# A nanobody against a Patescibacteria lactamase

A phenylalanine lies on a strand of a lactamase from the Patescibacteria group, offering a broad nonpolar ring beside a charged loop. This study follows mutations in a nanobody modelled against that site. All structures and binding effects here are computed rather than measured, and they may be mistaken.

Target: MVITYAGGYCFKVSSGDTMLAINPPSQTSEMKVSKFGADVVFISANHKDWDGEETASHGGKEPFVLRGPGAYEIGDVAVEGYPTEGAVGGEIENFKNTIYSVQFDGMHIVLLGALSNAKLPQSARANLDDVDIIFVPIGADTLDAKGSHDLVTTLEPRLVIPYQVGKGDDIKEFLKTAGSTAVKPVEKLTLRAKDLQGNEGEIALLK

Starting nanobody: QVQLQESGGGLVQAGGSLRLSCAASGNIDEHGYMGWYRQAPGKEREFVAAITRNDLKAYADSVKGRFTISRDNAKNTVYLQMNSLKPEDTAVYYCASNSEKYWGQGTQVTVSS

This is the structural model for those sequences.
Amino acid sequence: MVITYAGGYCFKVSSGDTMLAINPPSQTSEMKVSKFGADVVFISANHKDWDGEETASHGGKEPFVLRGPGAYEIGDVAVEGYPTEGAVGGEIENFKNTIYSVQFDGMHIVLLGALSNAKLPQSARANLDDVDIIFVPIGADTLDAKGSHDLVTTLEPRLVIPYQVGKGDDIKEFLKTAGSTAVKPVEKLTLRAKDLQGNEGEIALLK
Amino acid sequence: QVQLQESGGGLVQAGGSLRLSCAASGNIDEHGYMGWYRQAPGKEREFVAAITRNDLKAYADSVKGRFTISRDNAKNTVYLQMNSLKPEDTAVYYCASNSEKYWGQGTQVTVSS
Repeated sequence: MVITYAGGYCFKVSSGDTMLAINPPSQTSEMKVSKFGADVVFISANHKDWDGEETASHGGKEPFVLRGPGAYEIGDVAVEGYPTEGAVGGEIENFKNTIYSVQFDGMHIVLLGALSNAKLPQSARANLDDVDIIFVPIGADTLDAKGSHDLVTTLEPRLVIPYQVGKGDDIKEFLKTAGSTAVKPVEKLTLRAKDLQGNEGEIALLK
Repeated sequence: QVQLQESGGGLVQAGGSLRLSCAASGNIDEHGYMGWYRQAPGKEREFVAAITRNDLKAYADSVKGRFTISRDNAKNTVYLQMNSLKPEDTAVYYCASNSEKYWGQGTQVTVSS
């Protein structure tokens, strides 16, 4: 599995011939992400900064696009999406953010989108055990450093990938709260499921 | 314009099989997205299956292992093979194309117990 940061709130996750795109911005967003081809696109919120599947449709690719809650199997990818409270477009609204539980490349990946409340619905929590990798929003009206740390402590993921929402340096405070101030950003992560065995809340920063 | 015509619906007993067809005509992208949705009475329309331009196949969990989507590009036709049918599969099945921009009129599938 290879994980890269593409800009905005967008991440690329690939294994073999399968490319996943997480929250690419639309062409109308001020966030600029170079176009790329993906097979599956995850959209957590209906907002120009989060919902630009066209950014991931480059090179003749026509991805399968997940736009909200539901249960799906797409090739070798299994997904369940749950509605949550989210901070979208500068407002906190119930049921306007989708978190995704993803089984891909033998790993359990959790995508939190624009989550604004560390207390998850019970239906989502029932399917969020044994988490390998979690992508966590930090900043603005999403989670703060304390709320994100509390959520990570509850879910016990092996690897945590925080991303900054809005302007500021909220990731720095998150690293201090986690006691992980020496973490250096990397351009990509290359991992296998066995590389995460025995890990508890390890933090990776992508640039 | 794209026109979509569904066929192959009908009445079948539980445990039985049906094969739905969706023929596309007009200004189609020969290898574009095509998918199946269904709507039961009193329920919202739900995703069933799709096939992308690159032959990536997607299924709702409720039909995985029972339904198979396939394509015949020479005929511009997409098929939904429905096996092990259950009464809860009773719905109007709709074909959709081009990121759900174009829809067929639907075909009724009724599964009796």

Numbering runs sequentially along each chain, without an antibody scheme. At the start, the binder's Phe47, Ala50 and Ala58 surround the target's phenylalanine, Phe64. The backbones of binder Lys57, Tyr59 and Asp61 hydrogen-bond to those of target Gly75, Glu73 and Ala71, respectively. Binder Tyr33 and Arg53 meet Glu62 in the target's loop. Each variant is built on the best design so far, the baseline, and compared with it.

## 1. K57D

The binder's Lys57, in CDR2, pairs through its backbone with target Gly75. The modelled interface after K57D is much less stable, so the baseline stands. No reliable pose emerges. Aspartate could make the same backbone bond, which suggests that the difficulty is a negative charge near an acidic stretch of the target.

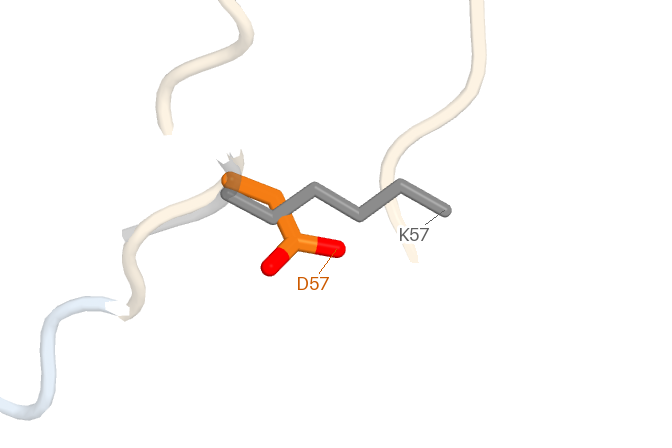
K57D laid onto the earlier pose, with the old side chain gray and the new one orange; target residues, blue in other close-ups, are too distant to appear. Dashes in these pictures mark polar contacts in a single prediction; the discussion ignores those that don't recur across predictions.

## 2. G32K

Gly32, in the binder's CDR1, only grazes target Glu62. Carrying G32K, the binder is predicted to attach far less firmly, and the mutation is dropped. Its placement becomes uncertain. Although lysine complements glutamate in charge, this loop may have trouble accommodating it in place of a flexible glycine.

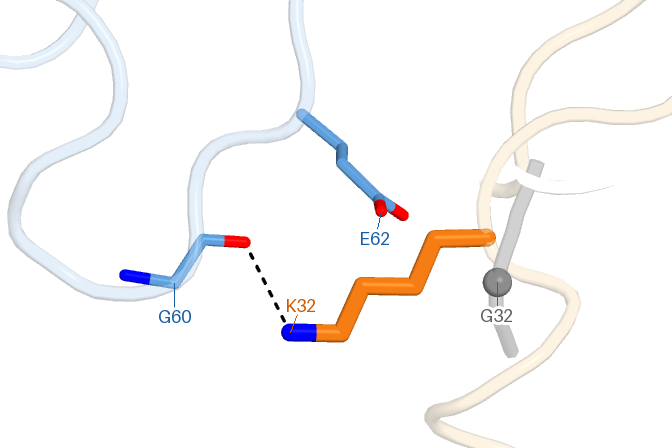
G32K with target Gly60 and Glu62.

## 3. G32N

The same binder glycine, at the edge of target Glu62, now becomes asparagine. The predicted outcome is a large loss of affinity, and Gly32 stays. Again there is no dependable pose. Since a neutral residue fares like lysine, local fit in this version of the binder is a likelier cause than charge.

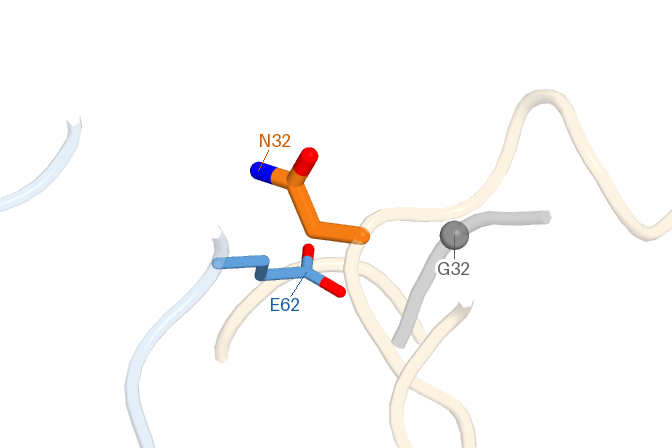
G32N laid onto the earlier pose, beside target Glu62.

## 4. K57H

Histidine replaces binder Lys57, the backbone partner of target Gly75. The computed interface is about as stable as before, and the baseline is retained. His57 keeps the backbone bond, while binder Asn54 gains a hydrogen bond to target Asp39. Position 57 apparently needs no full positive charge, even though aspartate suits it poorly.

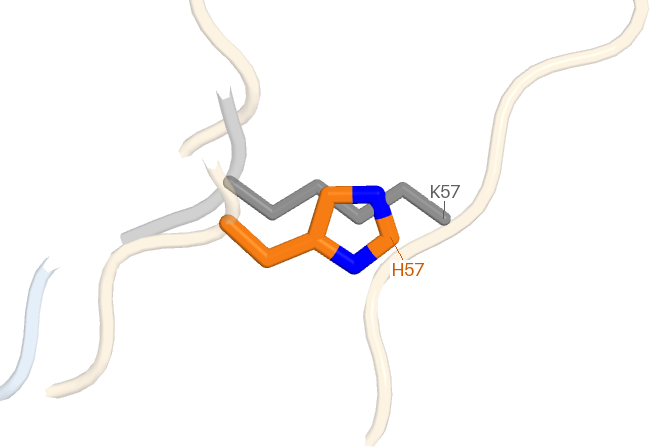
K57H, with no target residue near enough to draw.

## 5. N98S

Asn98, in the binder's CDR3, has no lasting contact with the target. With N98S, the binder is expected to attach more firmly, and this variant becomes the baseline. Ser98 makes no steady contact either. However, binder Tyr33 trades its backbone hydrogen bond with target Glu62 for a bond to the backbone of target Pro63, so the benefit may come indirectly, through the way neighbouring loops settle.

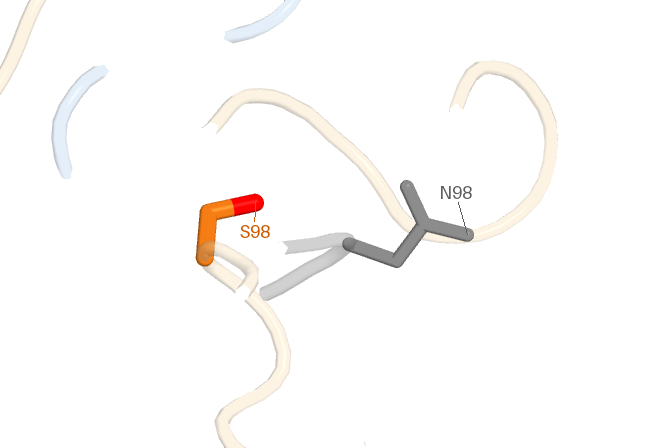
N98S, with the old binder laid onto the new pose and no target residue in range.

## 6. Y33L/A58H/S98D

Binder Tyr33 rests against target Glu62, Pro63 and Phe64 and bonds to the Pro63 backbone. Binder Ala58 lies against target Phe64 and Ile74, while Ser98 in CDR3 has no steady partner. For Y33L/A58H/S98D, the prediction is a large loss of affinity, and none of the mutations is kept. The model finds no convincing pose. Histidine may crowd the nonpolar patch that alanine's methyl group fits, but its effect cannot be separated from the others.

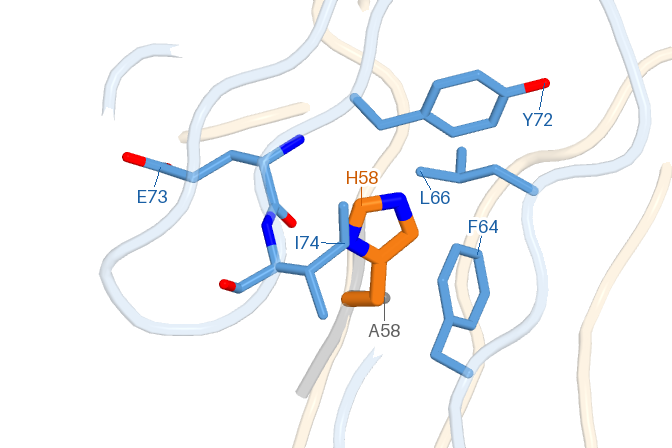
A58H laid onto the earlier pose, among target Phe64, Leu66, Tyr72, Glu73 and Ile74.

## 7. N54D

Asn54, in the binder's CDR2, brushes target Lys61. After N54D the interface is predicted to be much more stable, and the mutation joins N98S in the baseline. Asp54 forms a salt bridge with that lysine. Aspartate adds charge with almost no change of shape, and the attraction seems to outweigh repulsion from the target's nearby Asp39.

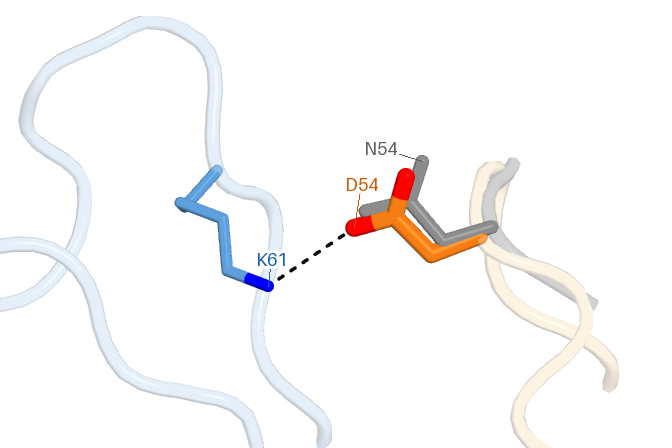
N54D with target Lys61.

## 8. H31I

The binder's His31, in CDR1, makes no persistent target contact. Carrying H31I, the binder is expected to attach with about equal firmness, leaving the baseline unchanged. Ile31 also finds no partner, which probably explains why so different a side chain matters so little.

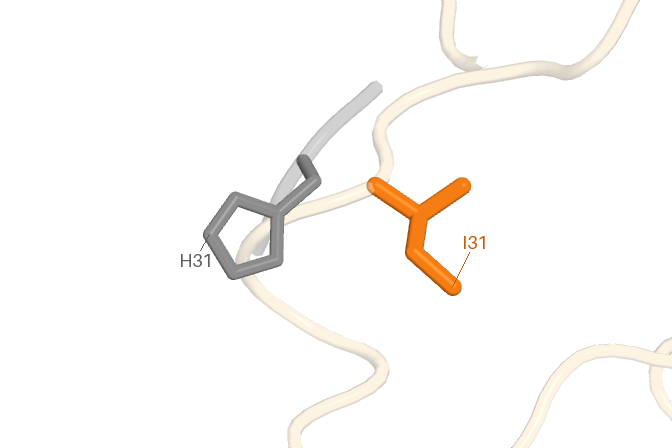
H31I, with no target residue close enough to show.

## 9. I28T/G32D/S99K

Binder Ile28 and Ser99 have no steady hold on the target, and binder Gly32 lightly touches target Glu62. The predicted outcome of I28T/G32D/S99K is a loss of affinity, so the variant is set aside.

Thr28 remains unengaged. The new Lys99 forms a salt bridge with target Glu53 and leans on target Glu62, while Asp32 brings a like charge close to the latter. Binder Tyr33 loses its bond to target Pro63, and binder Arg53 loses a salt bridge to Glu62. These losses and the repulsion may cost more than the new ion pair returns.

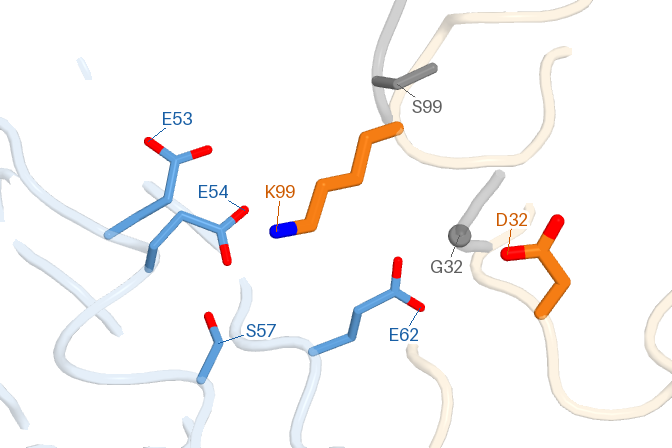
S99K and G32D with target Glu53, Glu54, Ser57 and Glu62.

## 10. Y33I

In the baseline, binder Tyr33 lies against target Glu62 and Pro63 and hydrogen-bonds to the proline's backbone. The modelled interface after Y33I is less stable, and the baseline holds. Ile33 touches Glu62 and bonds to it through its own backbone, but no longer engages Pro63. Isoleucine has neither the ring nor the hydroxyl of tyrosine, and nothing here appears to make up for them.

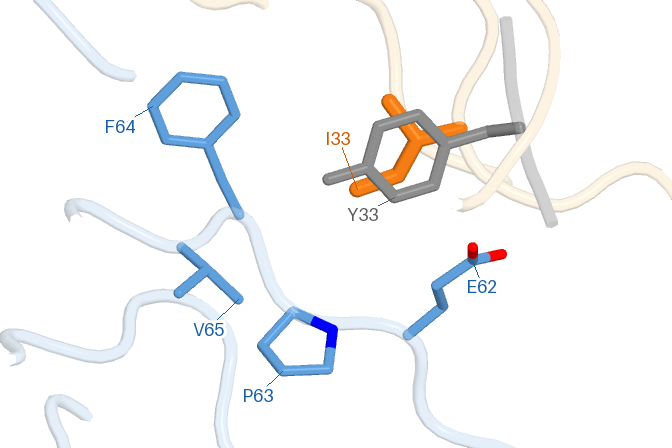
Y33I with target Glu62, Pro63, Phe64 and Val65.

## 11. G32D/Y33I/T52R

Binder Gly32 skims target Glu62, binder Tyr33 engages Glu62 and Pro63, and Thr52 in CDR2 only just reaches target Glu62 and Phe64. Carrying G32D/Y33I/T52R, the binder is predicted to attach more firmly, and all three mutations enter the baseline.

The new Arg52 forms a salt bridge with target Asp39, bonds to the backbone of target Glu62, and lies along target Phe64 and Lys61 despite the lysine's like charge. Binder Ile33 contacts Glu62 and Phe64. Binder Asp32 rests against Glu62, also despite a like charge, and bonds to its backbone. Elsewhere, binder Leu56 takes over from Phe47 and Ala50 against target Phe64, and binder Ser99 gains hydrogen bonds to Glu62 as binder Arg53 gives up its salt bridge.

Arginine's long stem and charged tip plausibly suit a site where a ring adjoins an acid. Since Y33I alone is unfavorable, the mutations probably depend on their companions, but no variant isolates T52R.

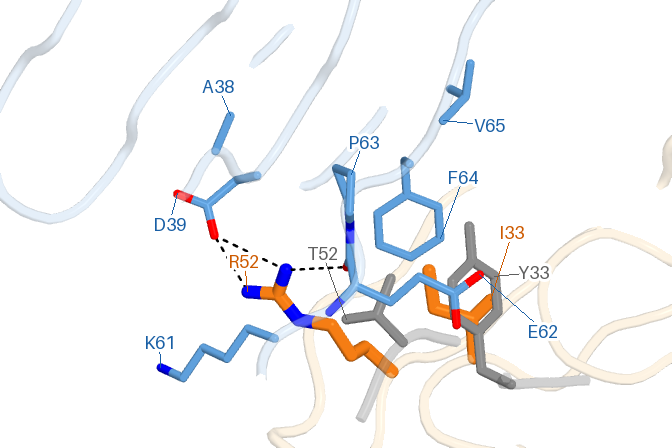
Y33I and T52R with target residues including Asp39, Lys61, Glu62 and Phe64.

## 12. A58R

Ala58, in the binder's CDR2, sits against target Phe64 and Ile74. For A58R, the computed outcome is a large loss of affinity, and alanine stays. No trustworthy pose results. As suspected for histidine, a bulky polar side chain probably fits this nonpolar space badly and may pry apart the adjacent backbone pairing.

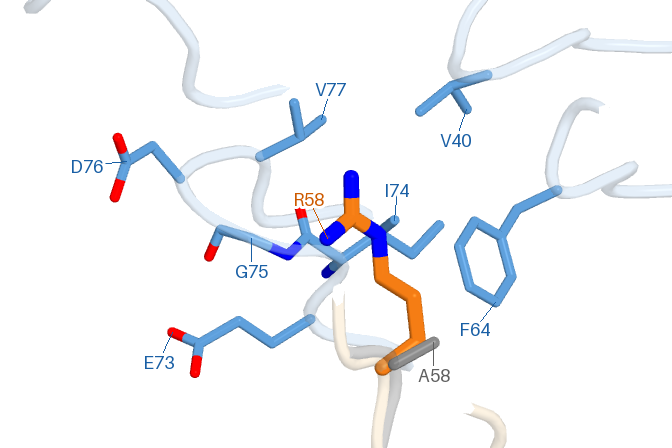
A58R laid onto the earlier pose, with target residues including Phe64, Glu73, Ile74 and Asp76.

## 13. M34L

Met34, in the binder's CDR1, has no regular target partner. The predicted interface after M34L is about as stable as before, and the mutation is not adopted. Leu34 is likewise unengaged. Binder Asp32 gains a backbone bond to target Glu62 and escapes its like charge, while binder Ser99 loses its bonds to that glutamate. These shifts may roughly cancel.

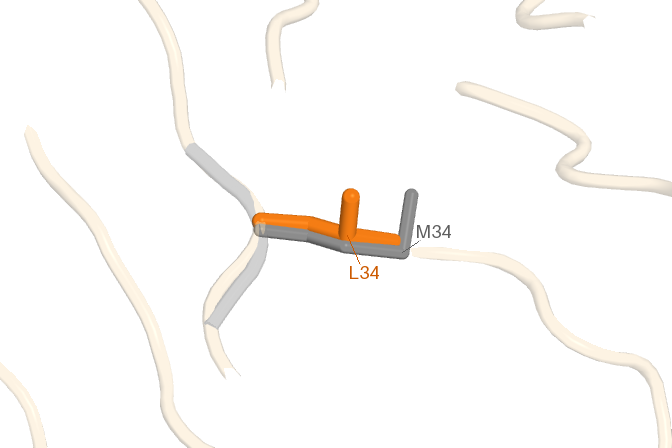
M34L, with no target residue within drawing distance.

## 14. I51Y

The binder's Ile51, in CDR2, makes only glancing contact with target Phe64. With I51Y, the binder is expected to attach far less firmly, so isoleucine remains. The pose is too uncertain for contacts to explain the loss. The larger ring might distort the segment that presents binder Arg52.

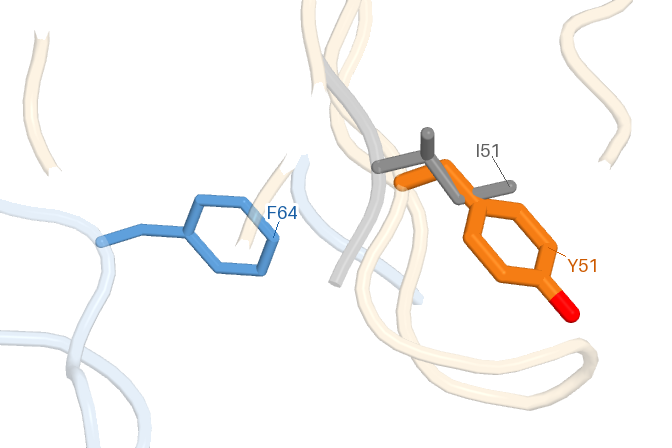
I51Y with target Phe64.

## 15. I51V/R52I/L56F

Binder Ile51 grazes target Phe64, binder Leu56 rests on that ring, and binder Arg52 engages target Asp39, Lys61, Glu62 and Phe64. The predicted outcome of I51V/R52I/L56F is a large loss of affinity, and the baseline stands. No clear binding arrangement emerges. Isoleucine cannot reproduce arginine's salt bridge, and phenylalanine may crowd the target's ring, but the loss cannot be assigned to any one mutation.

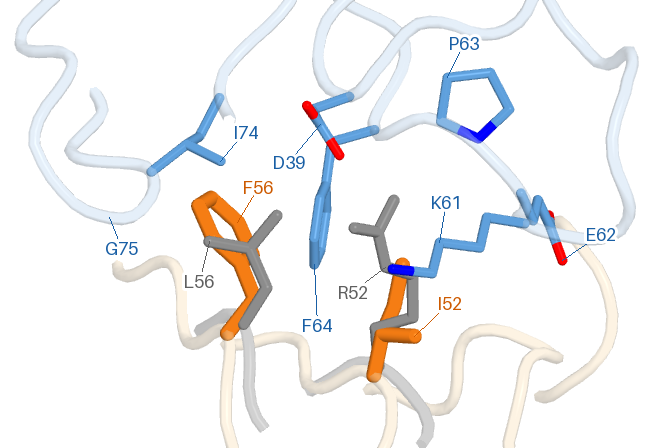
L56F and R52I laid onto the earlier pose, with target residues including Asp39, Lys61, Phe64 and Ile74.

## The resulting design

The best design overall is variant 11, which carries G32D/Y33I/T52R/N54D/N98S relative to the start. It is predicted to bind far more strongly than the starting nanobody, and its interface is modelled with confidence.

Final sequence: QVQLQESGGGLVQAGGSLRLSCAASGNIDEHDIMGWYRQAPGKEREFVAAIRRDDLKAYADSVKGRFTISRDNAKNTVYLQMNSLKPEDTAVYYCASSSEKYWGQGTQVTVSS

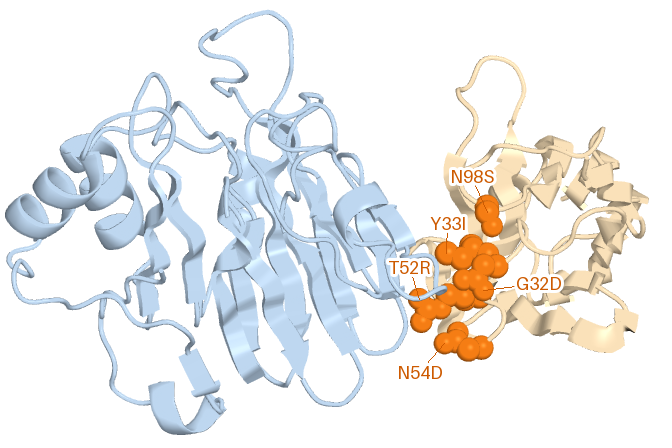
The whole final complex, with the target pale blue, the binder pale orange and the side chains that differ from the start as orange spheres.

## What this target asks of a binder

The predictions favor backbone pairing between binder positions 57, 59 and 61 and the target's Ala71 to Gly75 stretch, supported by framework Phe47 on target Tyr72 and framework Lys64 on target Glu73. Around target Phe64, they favor a small alanine at binder position 58, accompanied by nonpolar Leu56 and Ile33.

Along the target's charged loop, the clearest predicted gain comes from an acid at binder position 54, facing Lys61. Arginine at binder position 52, reaching target Asp39, is favored as a set with Asp32 and Ile33. Without that set, glycine at 32 and tyrosine at 33 fare better than the replacements tried. Serine is preferred to asparagine at binder position 98, probably for indirect reasons.

On the binder, the predictions argue against bulky polar residues at 58, tyrosine at 51, aspartate at 57, and lysine or asparagine introduced alone at 32. They favor a new salt bridge when the surrounding contacts are preserved or replaced.